Reshaping a minibinder for a Zn-ribbon OB-fold protein

The target is a Zn-ribbon domain-containing OB-fold protein from Bacillaceae, or possibly one domain of it. Its site centres on an exposed strand, flanked by a neighbouring sheet surface and loops.

Target sequence: MEYAYTMDPFPQQTKQFTKLYTYYDNLRNGNLTTTKCQNCENISYPVKSVCPECLSDQFEWISLPHEGTIEAFTIQEIGIPAGYSGPLIFALVNVGPIRMYTQIVNSQIEDIEINKKVTLHVLKVPDSPFSKDRVLPTFQLI

The 65-residue starting binder: GRIYKYRFFLTKENAEELKRLLERGERDVDFPILKMLLIALDFAESVKFYFENGQYVVEVIVKDN

The binder's first strand pairs with the target's F73 to I78, while its second helix rests against the target's L92 and Y101. All structures and outcomes here are computed predictions about the interface, not measurements. Every swap is in the binder, and each step is compared with the best design so far.

What does R7I/F9Y do? Both old residues make backbone hydrogen bonds to the target strand; R7 also forms a salt bridge with the target's E77, and F9 lies against its F73 and I75. The design ranks far worse, with no reliable binding arrangement. Losing the charge or adding a hydroxyl beside hydrophobic residues could be responsible.

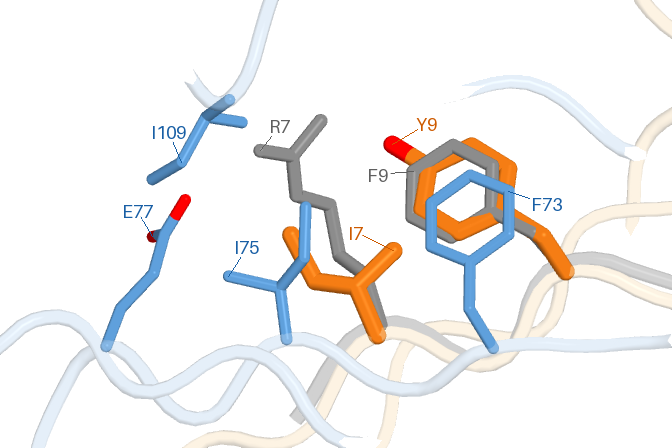
R7I/F9Y near the target's F73, I75 and E77, with old side chains gray, new ones orange and target residues blue. Throughout, dashed lines are the polar contacts of just the one model drawn; a bond that most other predictions lack is treated as absent in the text.

How does N14L/N53K fare? N14 grazes the target's E71 and A72, and N53 hydrogen-bonds to its E113. Predicted binding is improved, and both swaps are kept. Yet L14 remains marginal, K53 finds no lasting partner, and the binder's P32 loses the target's L92. The contacts do not explain the gain.

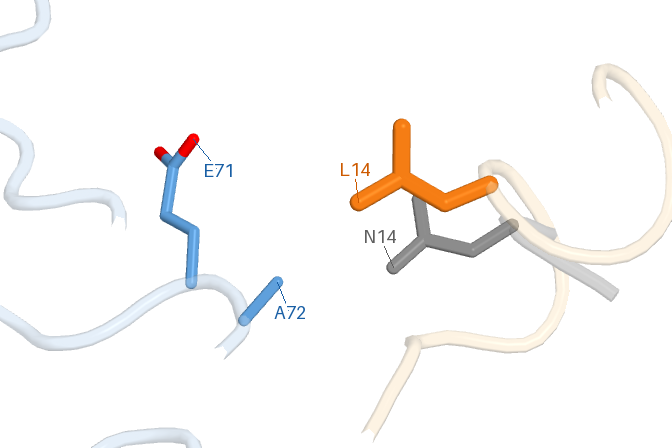
N14L beside the target's E71 and A72.

What about R7V/F9Y, again replacing the partners of the target's E77, F73 and I75? It ranks lower. Y9 reproduces the phenylalanine's contacts and V7 keeps the backbone bond, so the missing salt bridge is the likeliest cost.

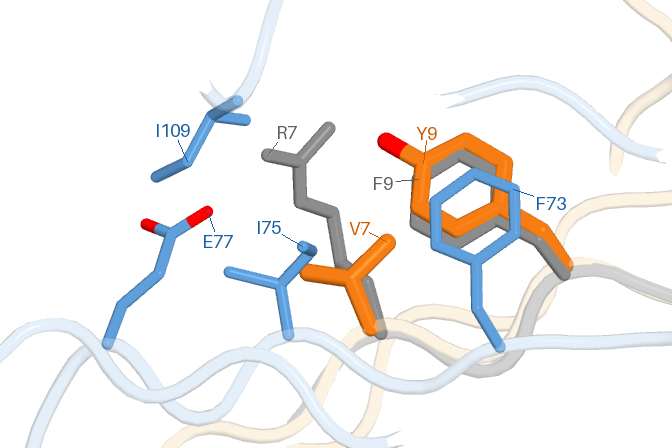
R7V/F9Y with the target's F73, I75 and E77.

What happens with K5R/F8L? The binder's K5 bonds through its backbone to the target's E77 and I78, lies against both and salt-bridges to E77; F8 covers the target's T74. Predicted binding is greatly reduced, and the binder's placement becomes uncertain. Since the charge is preserved, side-chain shape may matter at either position.

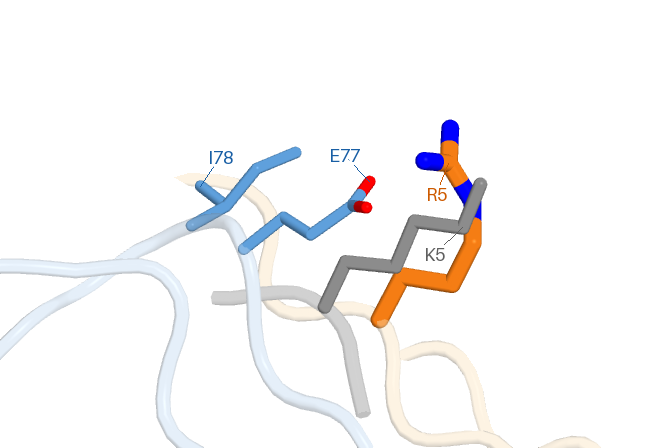
K5R next to the target's E77 and I78.

Where does Y6D/F9H lead? Y6 spans the target's T74 and Q76, and F9 sits against F73 and I75. The pair is expected to hurt badly, and no dependable complex emerges. Replacing two large rings with smaller, more polar groups plausibly weakens the strand's packing.

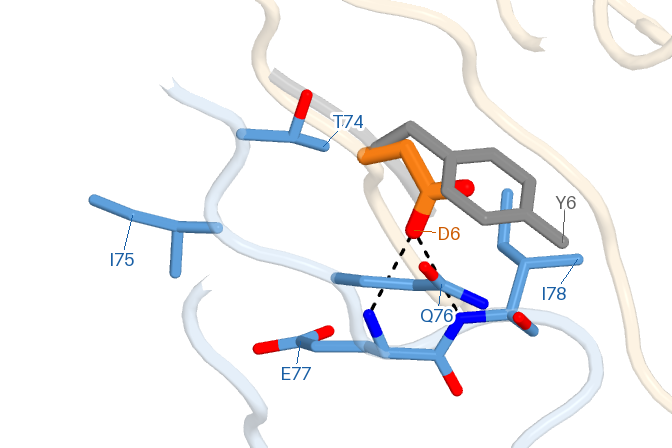
Y6D along the target's T74 to I78.

And Y6I/L10M? Besides the ring over T74 and Q76, this replaces a leucine that just brushes the target's A72 and I114. It ranks far lower, again without a trustworthy placement. L10 contributes little direct contact, so it may support the binder's own fold, though the swaps cannot be separated here.

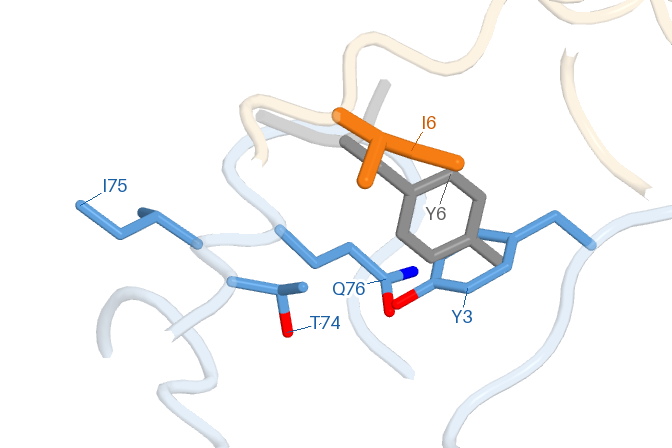
Y6I near the target's T74, I75 and Q76.

What comes of Y6F/M36H? Y6 lies over T74 and Q76, and M36, in the second helix, leans on the target's Y101. Predicted binding is greatly improved, and both swaps carry forward. F6 retains the tyrosine's contacts, while H36 stays against Y101 and adds a hydrogen bond to it. A ring offering both packing and a polar partner should suit tyrosine, but either swap may contribute.

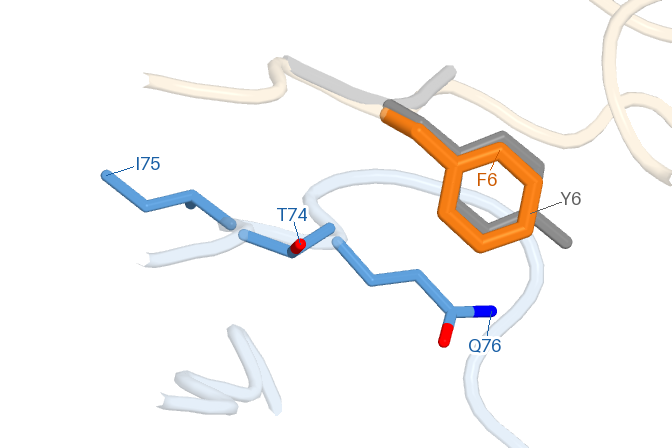
Y6F with the target's T74, I75 and Q76.

How does F9T/L10M compare, replacing the ring against F73 and I75 and the leucine skirting A72 and I114? It ranks much worse. T9 keeps its backbone bond and F73 contact but misses I75, and M10 remains peripheral. Elsewhere, the binder's K5 stops lying against E77, F6 loses T74 and R7 loses its salt bridge, suggesting that the whole strand loosens.

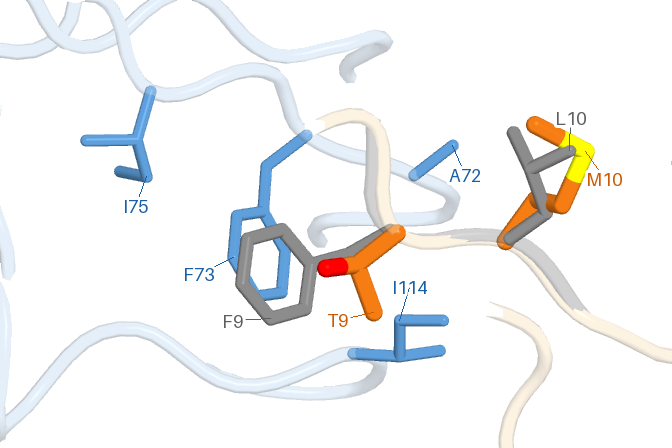
F9T/L10M by the target's A72, F73, I75 and I114.

What follows from K5T/F6Y? K5 holds E77 and I78, and F6 covers T74 and Q76. Predicted binding is sharply reduced. T5 touches I78 but lacks the backbone bonds and salt bridge, Y6 reaches only Q76, and the binder's I3 comes off I78. This end of the strand pairing probably frays.

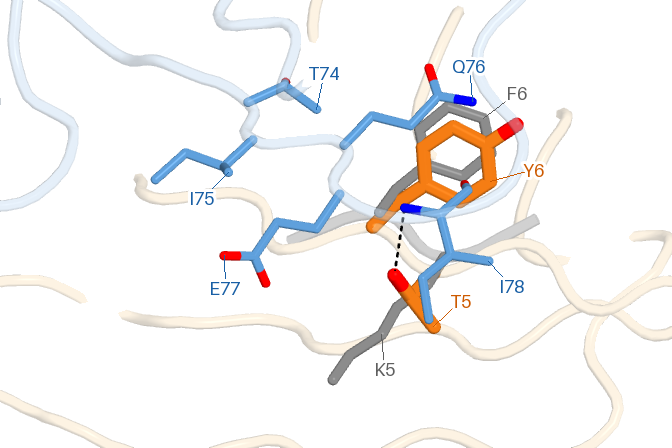
K5T/F6Y along the target's T74 to I78.

What is the effect of L10D/T11S? L10 lightly meets A72 and I114, while T11 rests on I114. The design ranks far lower and cannot be placed reliably. Both swaps remove hydrophobic surface, and aspartate may be costly where leucine would be sheltered.

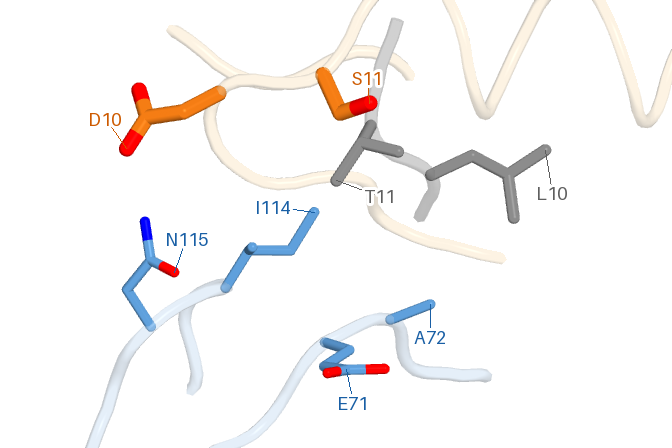
L10D/T11S laid onto the earlier design's pose, near the target's A72 and I114.

How does R7F/L14W turn out? R7 salt-bridges to E77, and L14 only skims E71 and A72. Predicted binding is reduced. F7 keeps the backbone bond and settles against I75 and E77; W14 reaches the target's L92, which the binder's F31 loses. The added packing apparently fails to repay the lost charge pair.

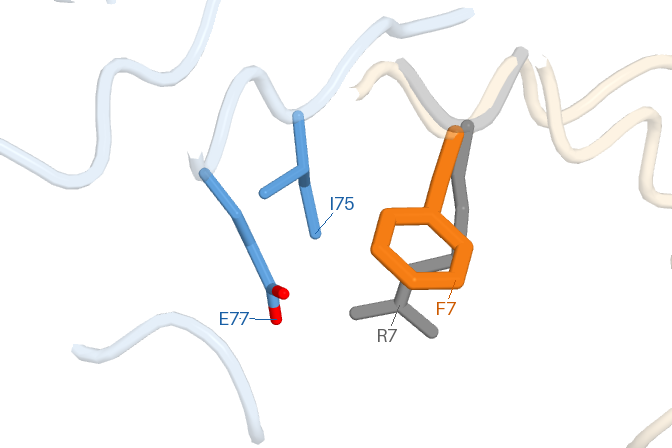
R7F beside the target's I75 and E77.

What about F8H/F31W? F8 covers T74, and F31, in a binder loop, lies against the target's L92 and R99. These swaps are expected to hurt severely. H8 adds a hydrogen bond to T74 and W31 retains both contacts, but H36 loses its hydrogen bond to Y101, P32 leaves Y101, and K5 no longer lies against E77. The new rings may shift the binder enough to spoil contacts elsewhere.

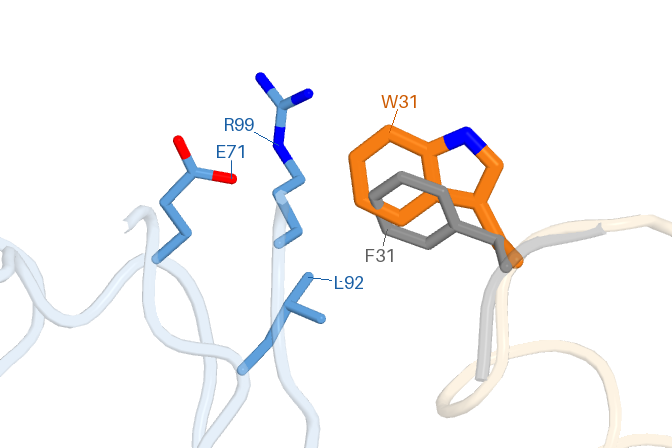
F31W among the target's E71, L92 and R99.

Where does K5I/Q55Y land? K5 engages E77 and I78, while Q55 touches the target's I114 and hydrogen-bonds to its backbone. It ranks worse. I5 still touches I78 but loses the backbone bond to it and the E77 salt bridge. Y55 contacts F73 and I114 without the hydrogen bond, and F31 loses L92. Trading polar links for packing seems a poor exchange here.

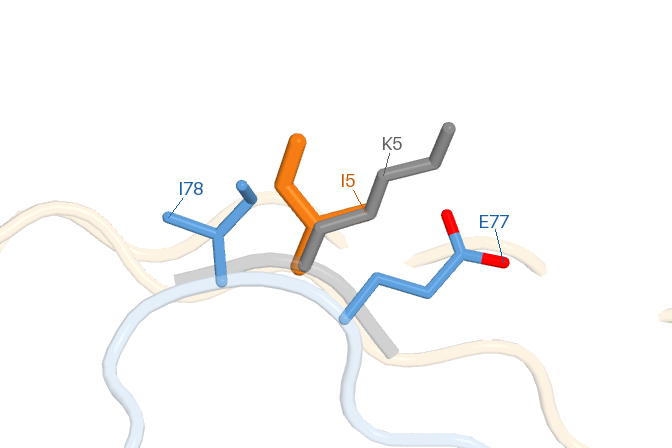
K5I with the target's E77 and I78.

What does R7E/P32L bring? R7 pairs with E77, and P32 sits against L92 and Y101 in the best design so far. Predicted binding is greatly reduced. E7 keeps the backbone bond but puts a negative charge near E77, which likely repels it. L32 touches only Y101, and the binder's I3 and K5 lose their packing against I78 and E77, respectively.

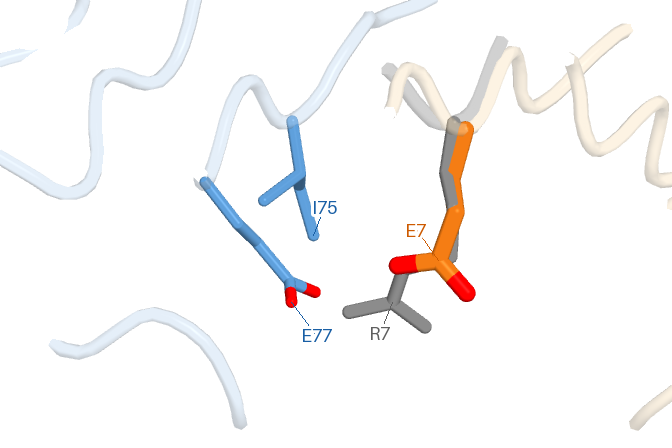
R7E near the target's I75 and E77.

How does F31N/I33F fare? F31 lies against L92 and R99, and I33 against the target's A72, F73 and Y101. The design ranks higher, and both swaps are adopted. N31 hardly meets its old neighbours, but F33 keeps the isoleucine's contacts and extends to L92. The larger ring probably fills this hydrophobic patch better, taking over some of the loop's role.

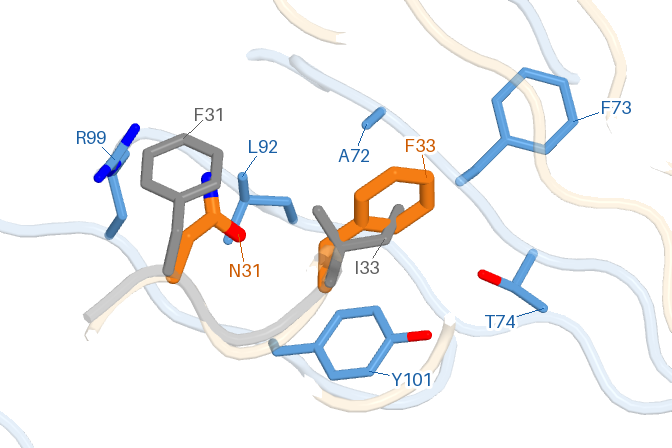
F31N/I33F facing the target's A72, F73, L92, R99 and Y101.

What happens with R7Q/F8L, replacing the salt bridge to E77 and the ring over T74? It ranks far worse, with no convincing bound arrangement. Neutral glutamine cannot form a salt bridge and leucine lacks a flat face, so either loss could matter.

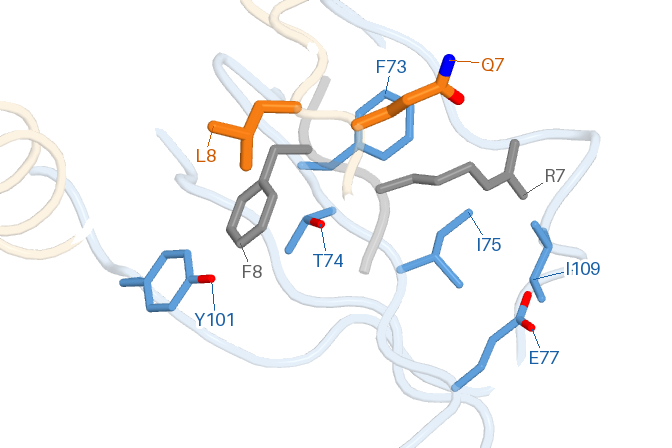
R7Q/F8L along the target's F73, T74, I75 and E77.

And F6E/N31P? F6 spans T74 and Q76, while N31 brushes L92 and R99. The pair is expected to hurt. P31 meets L92 and R99 more fully and L14 gains E71, but E6 loses T74, P32 loses L92, and I3 loses a backbone bond it had to the target's G79. Glutamate may be a poor cover for T74, and proline may reshape the loop.

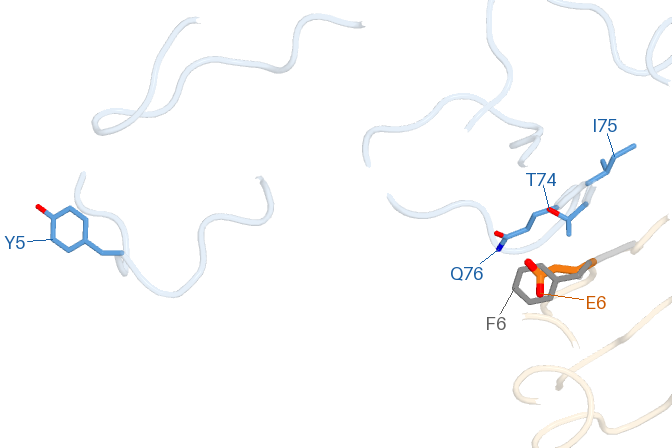
F6E near the target's T74 and Q76.

What does I3V/Y4F do? The binder's I3 touches I78 and bonds to G79 through its backbone, while Y4 lies against G79. Predicted binding is essentially unchanged, so the best design so far stands. V3 and F4 preserve these contacts, suggesting that the extra methyl and hydroxyl contribute little.

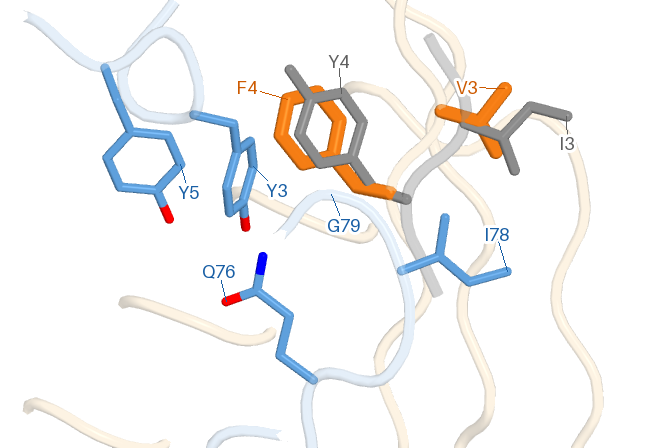
I3V/Y4F by the target's I78 and G79.

How about Y4F/F6I, replacing the rings against G79 and over T74 and Q76? It ranks about the same and is not kept. Both new residues retain the old contacts, and F33 gains T74, while I3 loses its G79 bond and K5 its salt bridge. Isoleucine can evidently serve at position 6 here, which casts suspicion on L10M in the earlier Y6I/L10M step, although the surrounding design differs.

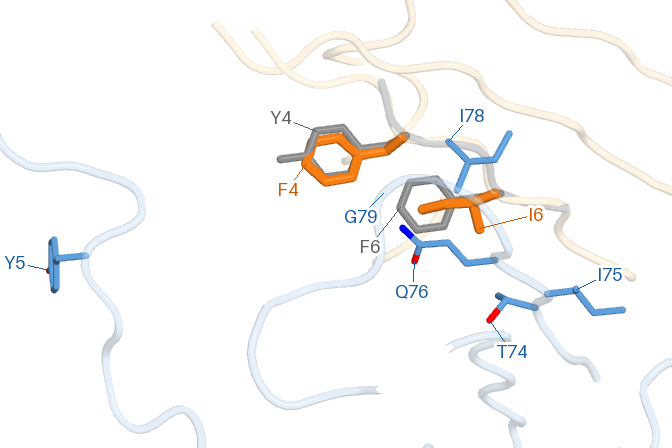
Y4F/F6I near the target's T74, Q76 and G79.

The best design overall carries Y6F/N14L/F31N/I33F/M36H/N53K. It ranks far better than the start, and its interface is predicted with confidence.

Final sequence: GRIYKFRFFLTKELAEELKRLLERGERDVDNPFLKHLLIALDFAESVKFYFEKGQYVVEVIVKDN

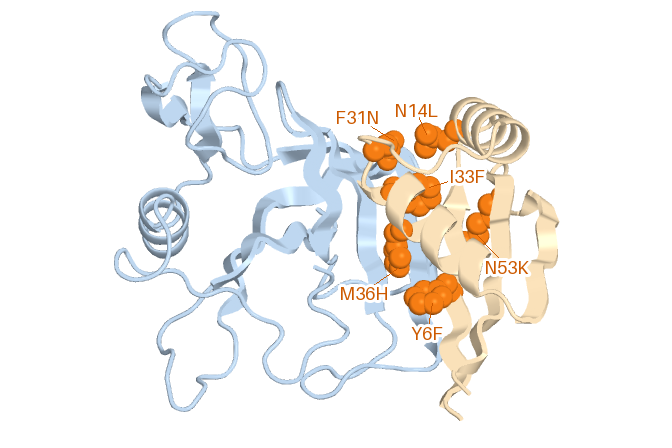
The final complex, with the target pale blue, the binder pale orange and side chains that differ from the start as orange spheres.

The predictions favor a binder strand that pairs with the target's F73 to G79 through backbone bonds at binder positions 3, 5, 7 and 9. They favor positive side chains facing the target's E77, especially R7, since every design replacing it ranks lower. K5 is also preferred, though its salt bridge can lapse at little apparent cost. Phenylalanine suits binder positions 8 and 9, against the target's T74, F73 and I75. Position 6 favors a nonpolar side chain, phenylalanine or isoleucine, over T74 and Q76, while positions 3 and 4 tolerate conservative swaps.

Beside the strand, the predictions favor the binder's P32 and F33 on the hydrophobic patch around the target's L92 and Y101, with H36 hydrogen-bonding to Y101. The binder's T11 and Q55 hold the target's I114. The predictions disfavor acidic residues at binder positions 6, 7 and 10, replacing L10, and adding local contacts at the expense of established ones. Because the swaps come in pairs, these preferences for individual residues remain inferences.